# Substitutions in a nanobody against a PadR family regulator

A tryptophan on one of the target's strands is the most distinctive residue of this site, which also offers tyrosines on helices and a run of positively charged side chains. The target is a PadR family transcriptional regulator from the Bacteroidota/Chlorobiota group, and the binder is a 115-residue nanobody. Nothing here is measured: every structure and every outcome is a prediction.

Target sequence: MITRSLATATLRPMVLALLDGRPEYGYQIIARIRKLSGGEIDWTTGTLYPFLHGLENEGLVESFWQAAESAPRRKYYRLTPAGERALEAERTQWQQVHAMLAPLFAGGR

Starting nanobody: QVQLQESGGGLVQAGGSLRLSCAVSGITFSNAILYWYRQAPGKQRELVAIIDPSGDTDYADSAKGRFTISRDNTKNTVYLQMDNLKPEDTAVYYCNAEDIDGEYWGQGTQVTVSS

Predicted complex (target, then binder):
């Protein structure tokens, strides 16, 4: 179980990664964050939608309304090309953090 | 218990306006996605408008430019402003709320547009 402070720091790369490869709608994003965080992050739409709106204003995600023939119309989000690049930058930063810490933790047996 | 209560329906002449209201209790209103649907006699229920928790909206083609959905999170109420009404807008209008736990429906309010 990681601290809420650390979990919060991972939210941006986590949300970008969740949108990699296919669009997701808000309740699916909330459910996946809750599962990945082991229940430590239990967002509401009141938290998620302003967060996604911020990413949209940065040009990293875009939204669209999609309906299936017999399902309610829902708002989906997907990465833009800039969002894909931001995800890669986030991945690199977290890999660098791991590379700095892992040998220190292993050396401290 | 979740309750949705529509009001504001009635009889109006073509070209007129109505404002529907739906008061919602029993859920956290600010987290809900809110919808208006309608069903004319002998027809399937159809979407009219959506408003999400951030206030972003979408409309069926038949409603665009004439209808406006809005929400007031301090009153836990969603509205449908209907302008330039036509006889084909005659239907029972339903309020619908969706949150992470499920969907909830109101009883409906009748709108009748006379020529």
């Amino acid at each position: 179980m990681i601290t809420r402070s650390l979990a919060t720091a991972t939210l941006r790369p986590m949300v970008l990664a969740l949108l990699d490869g296919r669009p997701e709608y808000g309740y699916q994003i909330i459910a996946r964050i809750r599962k990945l965080s082991g229940g430590e992050i239990d967002w509401t739409t009141g938290t998620l939608y302003p967060f996604l709106h911020g990413l949209e204003n940065e040009g990293l995600v875009e939204s669209f309304w999609q309906a299936a023939e017999s399902a309610p119309r829902r708002k989906y989000y997907r990465l833009t090309p800039a969002g894909e690049r931001a995800l890669e930058a986030e991945r690199t930063q977290w890999q660098q953090v791991h590379a700095m810490l892992a040998p220190l933790f292993a050396g401290g047996r | 218990q979740v309750q949705l209560q529509e009001s504001g329906g009635g009889l109006v002449q073509a070209g007129g306006s109505l404002r529907l209201s739906c008061a919602v209790s029993g859920i956290t209103f600010s987290n809900a996605i809110l919808y208006w649907y309608r069903q004319a006699p002998g027809k399937q229920r159809e979407l009219v408008a959506i408003i999400d928790p951030s206030g972003d909206t979408d409309y069926a083609d038949s409603a665009k430019g004439r209808f406006t959905i809005s929400r007031d999170n301090t009153k836990n109420t969603v509205y449908l402003q209907m302008d330039n009404l036509k006889p084909e807008d005659t239907a029972v209008y339903y309020c619908n709320a969706e949150d992470i736990d499920g969907e909830y429906w109101g009883q409906g309010t009748q709108v009748t547009v006379s020529s």

Numbering is sequential along each chain, with no antibody scheme applied. All substitutions are in the binder, and each candidate is made from and compared with the template, meaning the best design so far.

At the start, the binder's CDR1 touches the target's Y27, T44 to G46 and P72. CDR2 covers the target's T45, Y49, W65, R73 and K75, while CDR3 meets its Y27, I30 and R74.

## 1. D52F

Grafting D52F onto the template is predicted to loosen its grip on the target sharply. The binder's D52, in CDR2, packs against the target's Y49 and forms a salt bridge with its K75. Phenylalanine removes the charge and adds a rigid ring, and either change could be responsible. The candidate has no dependable pose from which to read new contacts.

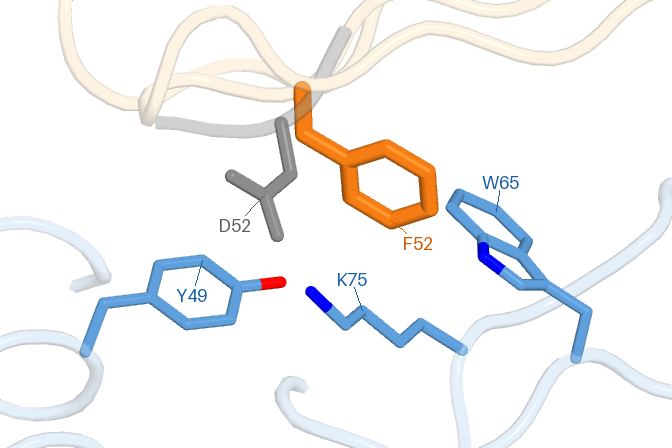
D52F beside the target's Y49, W65 and K75, with the old side chain in gray, the new one in orange and target residues in blue. In every panel, a dashed line is a polar contact in that particular model; the text follows the consensus of the predictions, so the two can differ.

## 2. Y35L

Following Y35L, the complex shows much weaker predicted binding. The binder's Y35, in CDR1, rests on P72 in a target loop. Aromatic rings stack well against proline, and the shorter, branched leucine probably cannot reproduce that fit, although its placement is uncertain.

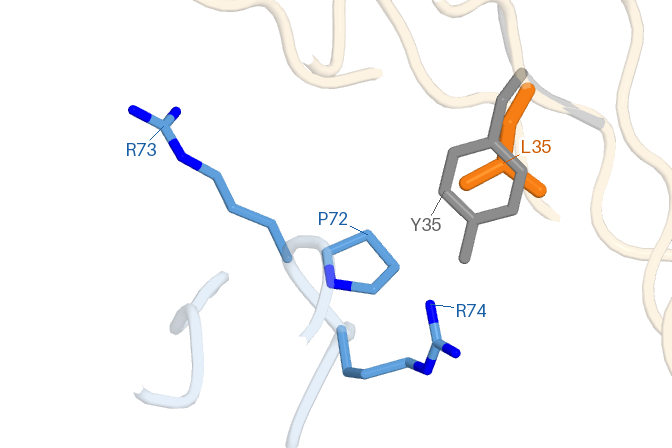
Y35L near the target's P72, R73 and R74.

## 3. I33L, Y35L and S54G

Carrying I33L, Y35L and S54G, the modelled complex appears far less stable than the template and has no settled pose. In the template, I33 packs on the target's Y27, and S54 only grazes the target's Y49 and K75. Y35L is very costly on its own, so this result says little about the other two substitutions.

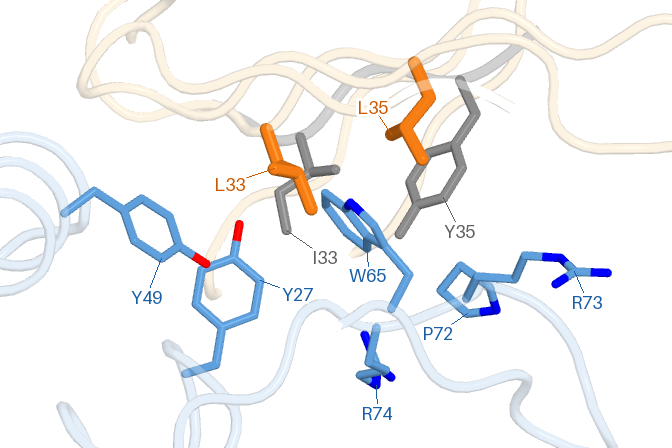
Y35L and I33L among the target's Y27, Y49, W65, P72, R73 and R74.

## 4. D52Y

Putting D52Y into the template greatly weakens its predicted hold. Tyrosine offers a hydroxyl that could in principle hydrogen-bond to the target's K75, yet it yields no reliable pose either. With both aromatics faring badly, a reasonable inference is that this spot beside the target's Y49 suits a small, polar side chain.

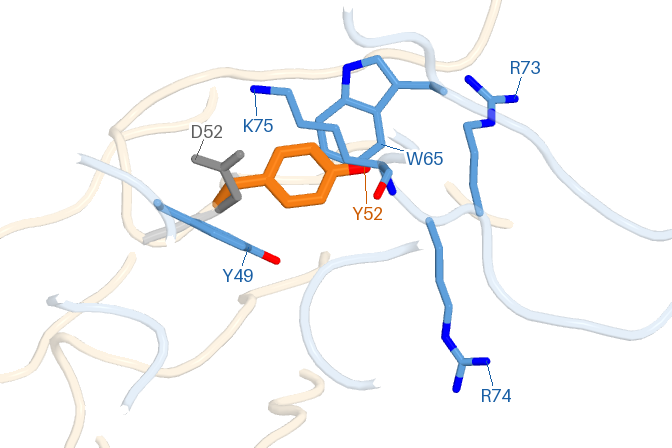
D52Y laid onto the template's pose, with the target's Y49, W65, R73, R74 and K75.

## 5. S54W

After S54W, computed binding is weaker. The binder's S54 sits in CDR2, just brushing the target's Y49 and K75. A light contact does not guarantee spare room, and the indole may crowd these neighbours or disturb its own loop. The model is too uncertain to say which.

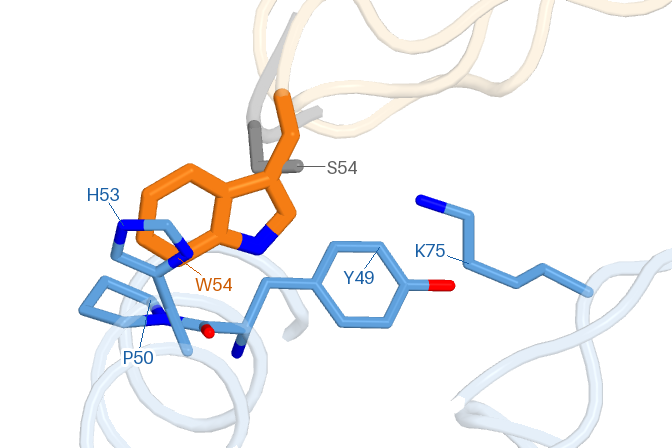
S54W near the target's Y49, P50, H53 and K75.

## 6. Y35W

With Y35W, the predicted complex looks much less stable than the template. Tryptophan keeps an aromatic face for the target's P72, but it is wider than tyrosine and lacks the hydroxyl. No clear binding arrangement emerges. Together with leucine, this suggests a need for tyrosine's particular shape or polarity.

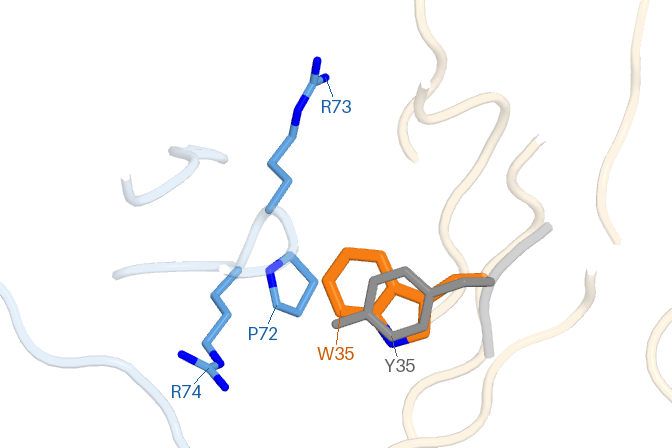
Y35W beside the target's P72, R73 and R74.

## 7. I33D, D56L and E98Y

Grafting I33D, D56L and E98Y onto the template is expected to loosen its grip severely. The binder's D56 (CDR2) and E98 (CDR3) form salt bridges with the target's K75 and R74 respectively, and both I33 and E98 pack on the target's Y27. The candidate removes those acids and puts a charge where a hydrophobic contact was. Its pose is unresolved, and the blame cannot be divided.

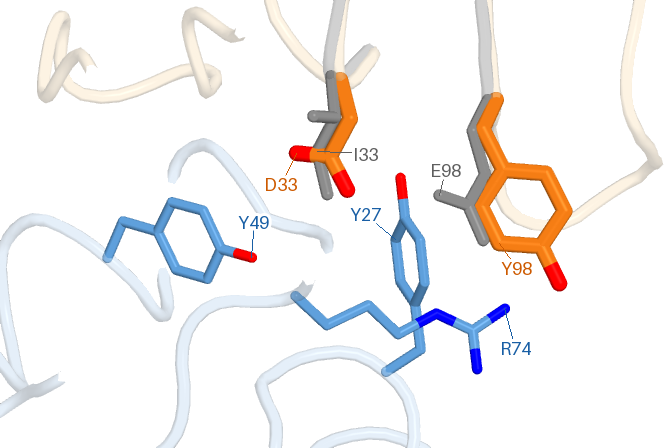
E98Y and I33D laid onto the template's pose, with the target's Y27, Y49 and R74.

## 8. D56E

Following D56E, predicted binding is impaired. The binder's D56 both packs against the target's K75 and pairs with its charge. Glutamate keeps the charge but reaches one methylene further, so the loss suggests that the position of the carboxylate matters. There is no trustworthy pose to confirm this.

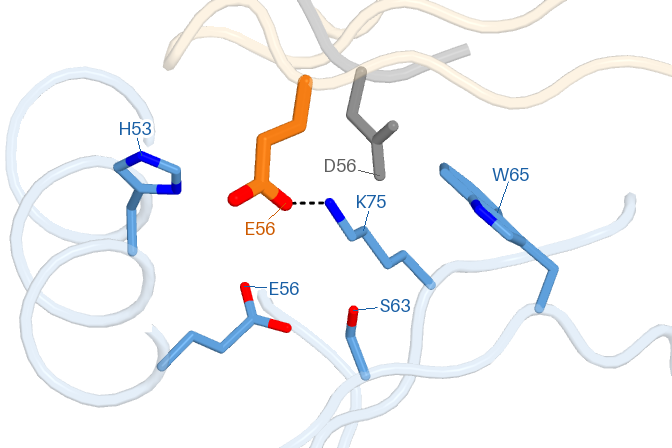
The binder's D56E near the target's H53, E56, S63, W65 and K75.

## 9. N31H, D56E and D58S

Carrying N31H, D56E and D58S, the computed complex appears far less stable, with no well-defined placement. In the template, N31 packs on the target's T44 and hydrogen-bonds with its T45 and G46. The binder's D58 packs on the target's W65 and forms a salt bridge with its R73. The drop exceeds that of D56E alone, so one or both of the other substitutions probably add to it.

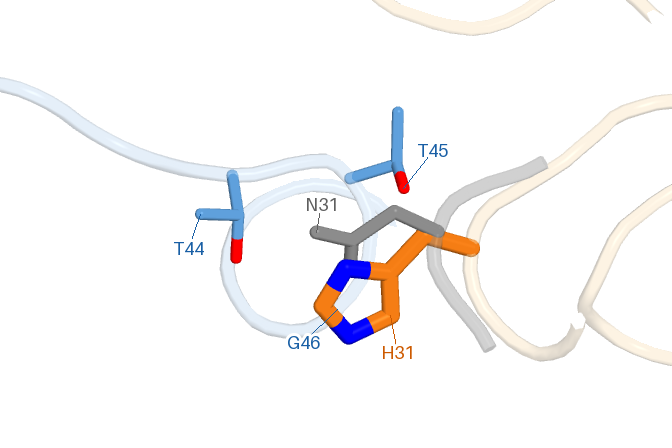
N31H beside the target's T44, T45 and G46.

## 10. N31Q

Grafting N31Q onto the template is predicted to tighten its grip greatly. In CDR1, Q31 keeps the packing on the target's T44, but trades the hydrogen bonds with T45 and G46 for one from its own backbone to the target's Y27. The longer amide may let the loop settle more comfortably against that tyrosine.

Meanwhile, the binder's D52 loses its packing on the target's Y49 and its salt bridge with K75. That bridge is apparently dispensable here, which makes bulk the likelier problem with the aromatics at position 52. This candidate becomes the template.

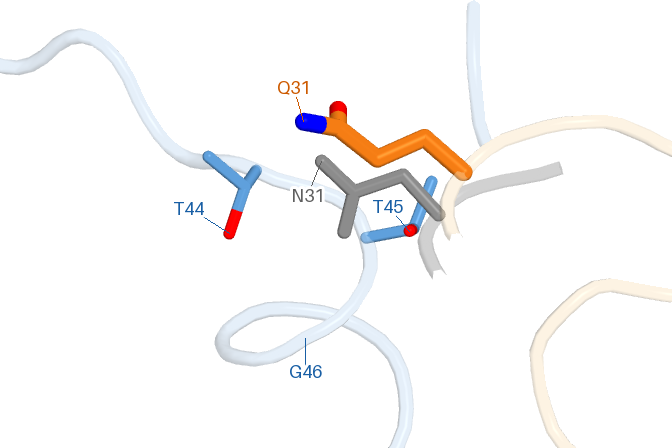
N31Q beside the target's T44, T45 and G46.

## 11. I33Q

Following I33Q, the complex shows improved predicted binding. In the current template, I33 packs on the target's Y27 and makes a backbone hydrogen bond to it. Q33 keeps that bond, gives up the packing and hydrogen-bonds to the backbone of the target's R73. An amide can satisfy an exposed backbone group as isoleucine cannot, which plausibly explains the gain. The template now carries N31Q and I33Q.

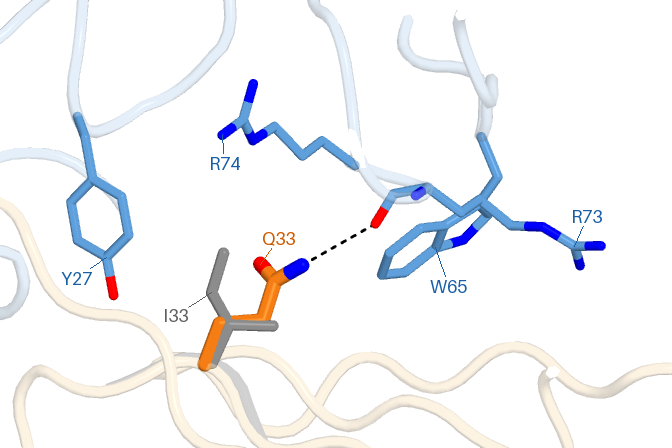
I33Q among the target's Y27, W65, R73 and R74.

## 12. Y35K, D56E and E98K

Carrying Y35K, D56E and E98K, the modelled complex appears much less stable than the template. By this stage, the binder's Y35 also hydrogen-bonds to the backbone of the target's R73, and D56 to the target's H53. The new lysines replace residues that contact the target's R73 and R74, so charge repulsion is plausible. However, no convincing pose is found, and D56E has already been costly alone.

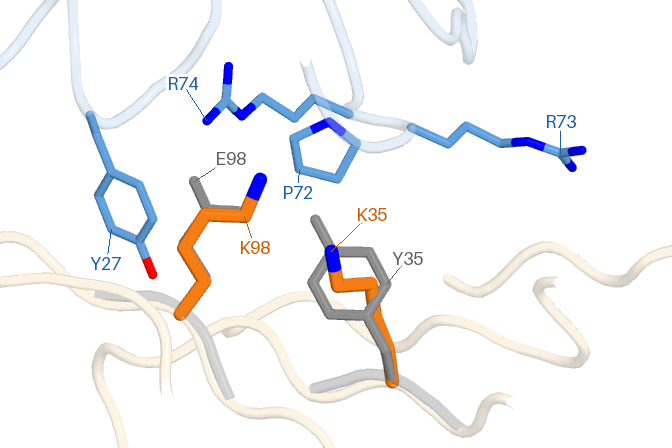
E98K and Y35K laid onto the template's pose, with the target's Y27, P72, R73 and R74.

## 13. Q33E

Introducing Q33E loosens the predicted grip by a wide margin. E33 keeps the backbone bond to the target's Y27, packs on that ring and hydrogen-bonds to the target's Y49. It loses the bond to the R73 backbone, however, and the binder's D56 lets go of the target's H53. Glutamate has nearly glutamine's shape but cannot donate a hydrogen bond, and partly burying its charge may be expensive even with arginines nearby.

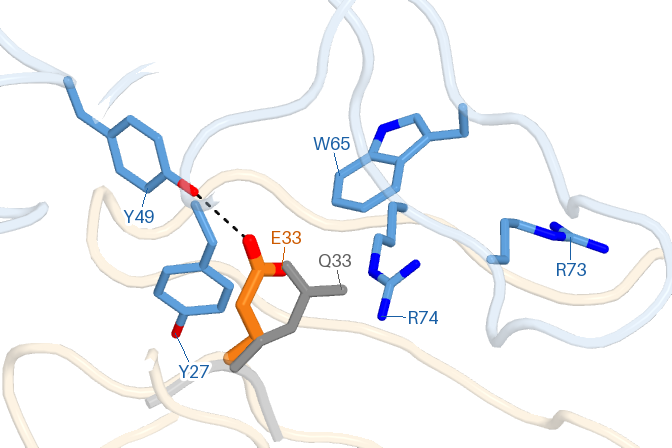
Q33E among the target's Y27, Y49, W65, R73 and R74.

## 14. Q31Y, I50D and E98F

After Q31Y, I50D and E98F, computed binding falls steeply. Rings replace the binder's Q31 and E98, both of which contact the target's Y27, and the salt bridge from E98 to the target's R74 is no longer possible. Aspartate replaces the hydrophobic I50, which packs on the target's W65 and R73. Any of these could hurt, and the pose is too uncertain to separate them.

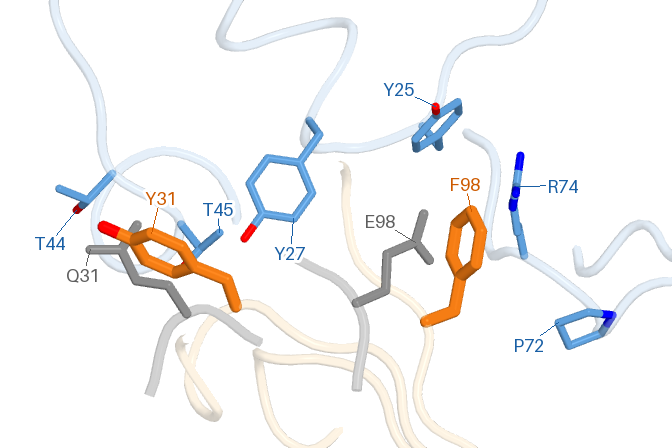
Q31Y and E98F near the target's Y25, Y27, T44, T45, P72 and R74.

## 15. I50V, T57W and E103D

With I50V, T57W and E103D, the predicted complex appears more stable than the template. In CDR2, the smaller V50 stays on the target's W65 but no longer reaches R73. Where T57 only skims W65, W57 makes a backbone hydrogen bond to it, so the indole need not be what helps. In CDR3, a faint contact between E103 and the target's P72 gives way to no lasting contact for D103.

The binder's D52 also gains packing on the target's W65, and D58 on R73. CDR2 may be seating better against this patch, but no single substitution can take the credit. All three join the template.

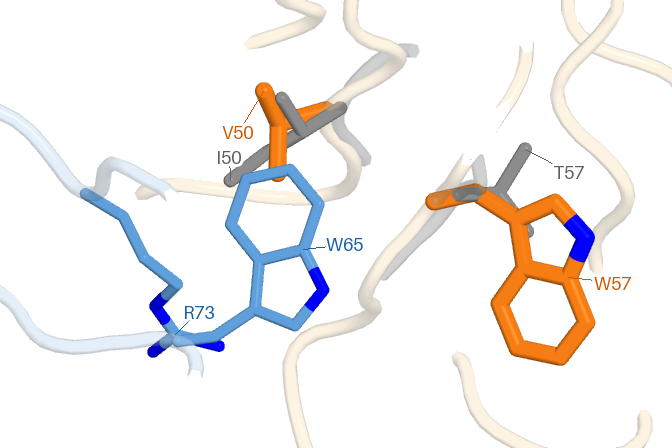
I50V and T57W with the target's W65 and R73.

## 16. Q33E

Grafting Q33E onto the updated template is predicted to weaken its grip drastically. As before, E33 gains contacts with the target's Y27 and Y49 while losing the R73 backbone bond, and the binder's D56 loses the target's H53. The binder's D52 shifts from the target's W65 to Y49, and Q31 gains a backbone bond to the target's T45. The same result in both backgrounds supports a preference for the neutral amide.

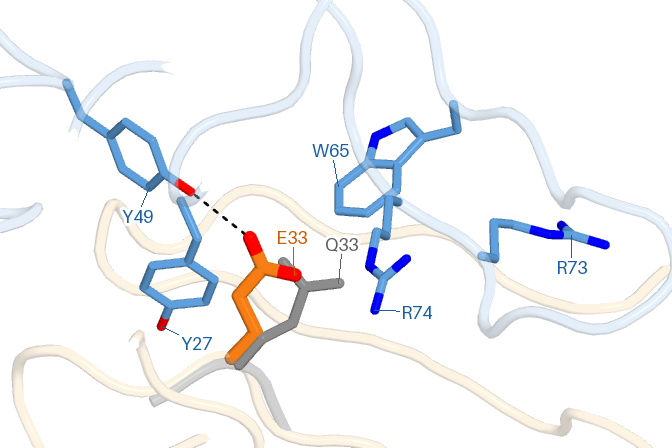
Q33E in the updated template, with the target's Y27, Y49, W65, R73 and R74.

## 17. D56G

Following D56G, predicted binding is badly impaired, and the model cannot place the binder with confidence. Glycine removes the side chain that hydrogen-bonds to the target's H53 and packs and pairs with its K75. It may also make CDR2 floppier. Since glutamate loses ground too, aspartate seems to supply both the charge and the reach this spot needs.

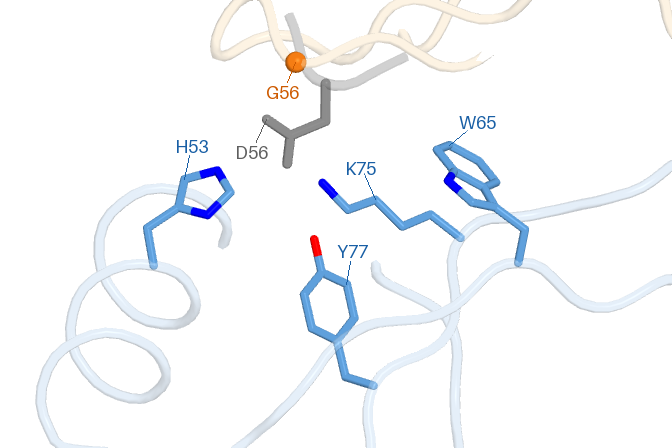
D56G near the target's H53, W65, K75 and Y77.

## 18. D58W

Carrying D58W, the computed complex appears far less stable than the template. W58 still packs on the target's W65 and R73, but the salt bridge with R73 is gone. The binder's Y59 also loses its backbone bond to that arginine, and D56 its bond to the target's H53. The large ring seems to unsettle neighbouring CDR2 contacts as well as removing a charge pair.

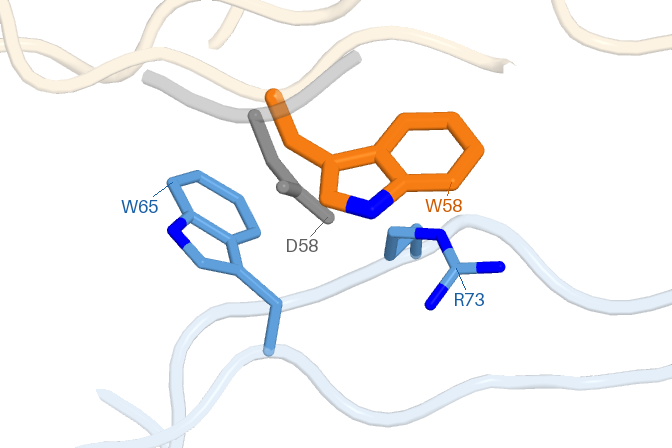
D58W against the target's W65 and R73.

## 19. D58Y

Grafting D58Y onto the template loosens its predicted grip. Like tryptophan, tyrosine keeps the packing on the target's W65 and R73 while losing both the salt bridge and the backbone bond from the binder's Y59. This time D56 keeps its bond to the target's H53, which may explain the milder loss. Aromatic packing apparently does not make up for the missing carboxylate.

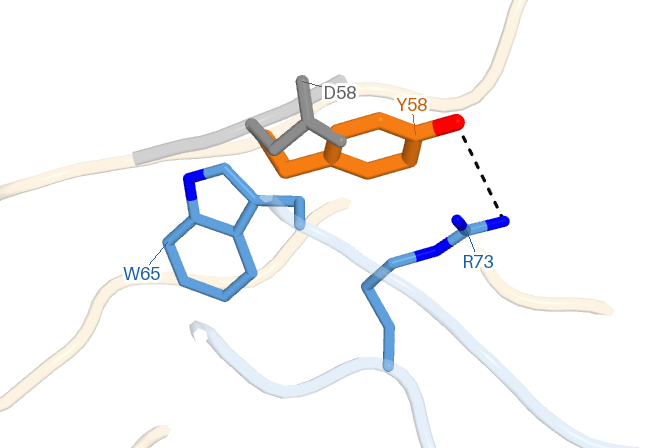
D58Y against the target's W65 and R73.

## What the predictions favor

The best design overall is candidate 15, which carries N31Q, I33Q, I50V, T57W and E103D. It is predicted to bind far better than the starting nanobody, and its interface is modelled with confidence.

Final sequence: QVQLQESGGGLVQAGGSLRLSCAVSGITFSQAQLYWYRQAPGKQRELVAVIDPSGDWDYADSAKGRFTISRDNTKNTVYLQMDNLKPEDTAVYYCNAEDIDGDYWGQGTQVTVSS

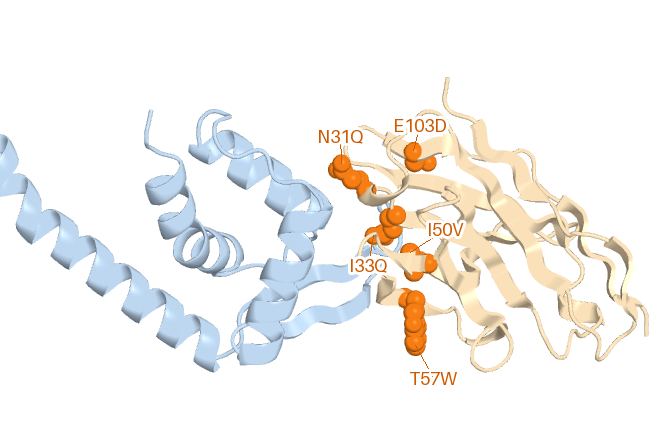
The whole final complex, with the target in pale blue, the binder in pale orange and side chains that differ from the start as orange spheres.

In CDR1, the predictions favor glutamine at binder position 31, beside the target's T44 and Y27, and at 33, where a neutral amide reaches the R73 backbone. They prefer tyrosine at 35, packing on the target's P72 and hydrogen-bonding to the same backbone.

In CDR2, they favor aspartate at 56 for the target's H53 and K75, and at 58 for its R73. The target's W65 is met by the compact V50 and D52 and by the backbone of W57, although the valine and tryptophan are supported only as part of a group. In CDR3, the binder's E98 pairs with the target's R74 and joins I100 on Y27. Every candidate that replaces E98 fares much worse, but none changes it alone.

The predictions argue against aromatic rings at 52 and 58, tryptophan at 54, leucine or tryptophan at 35, glutamate at 33, and glutamate or glycine at 56. Despite its aromatic and basic residues, this site appears to want closely fitted polar side chains more than added bulk or extra negative charge.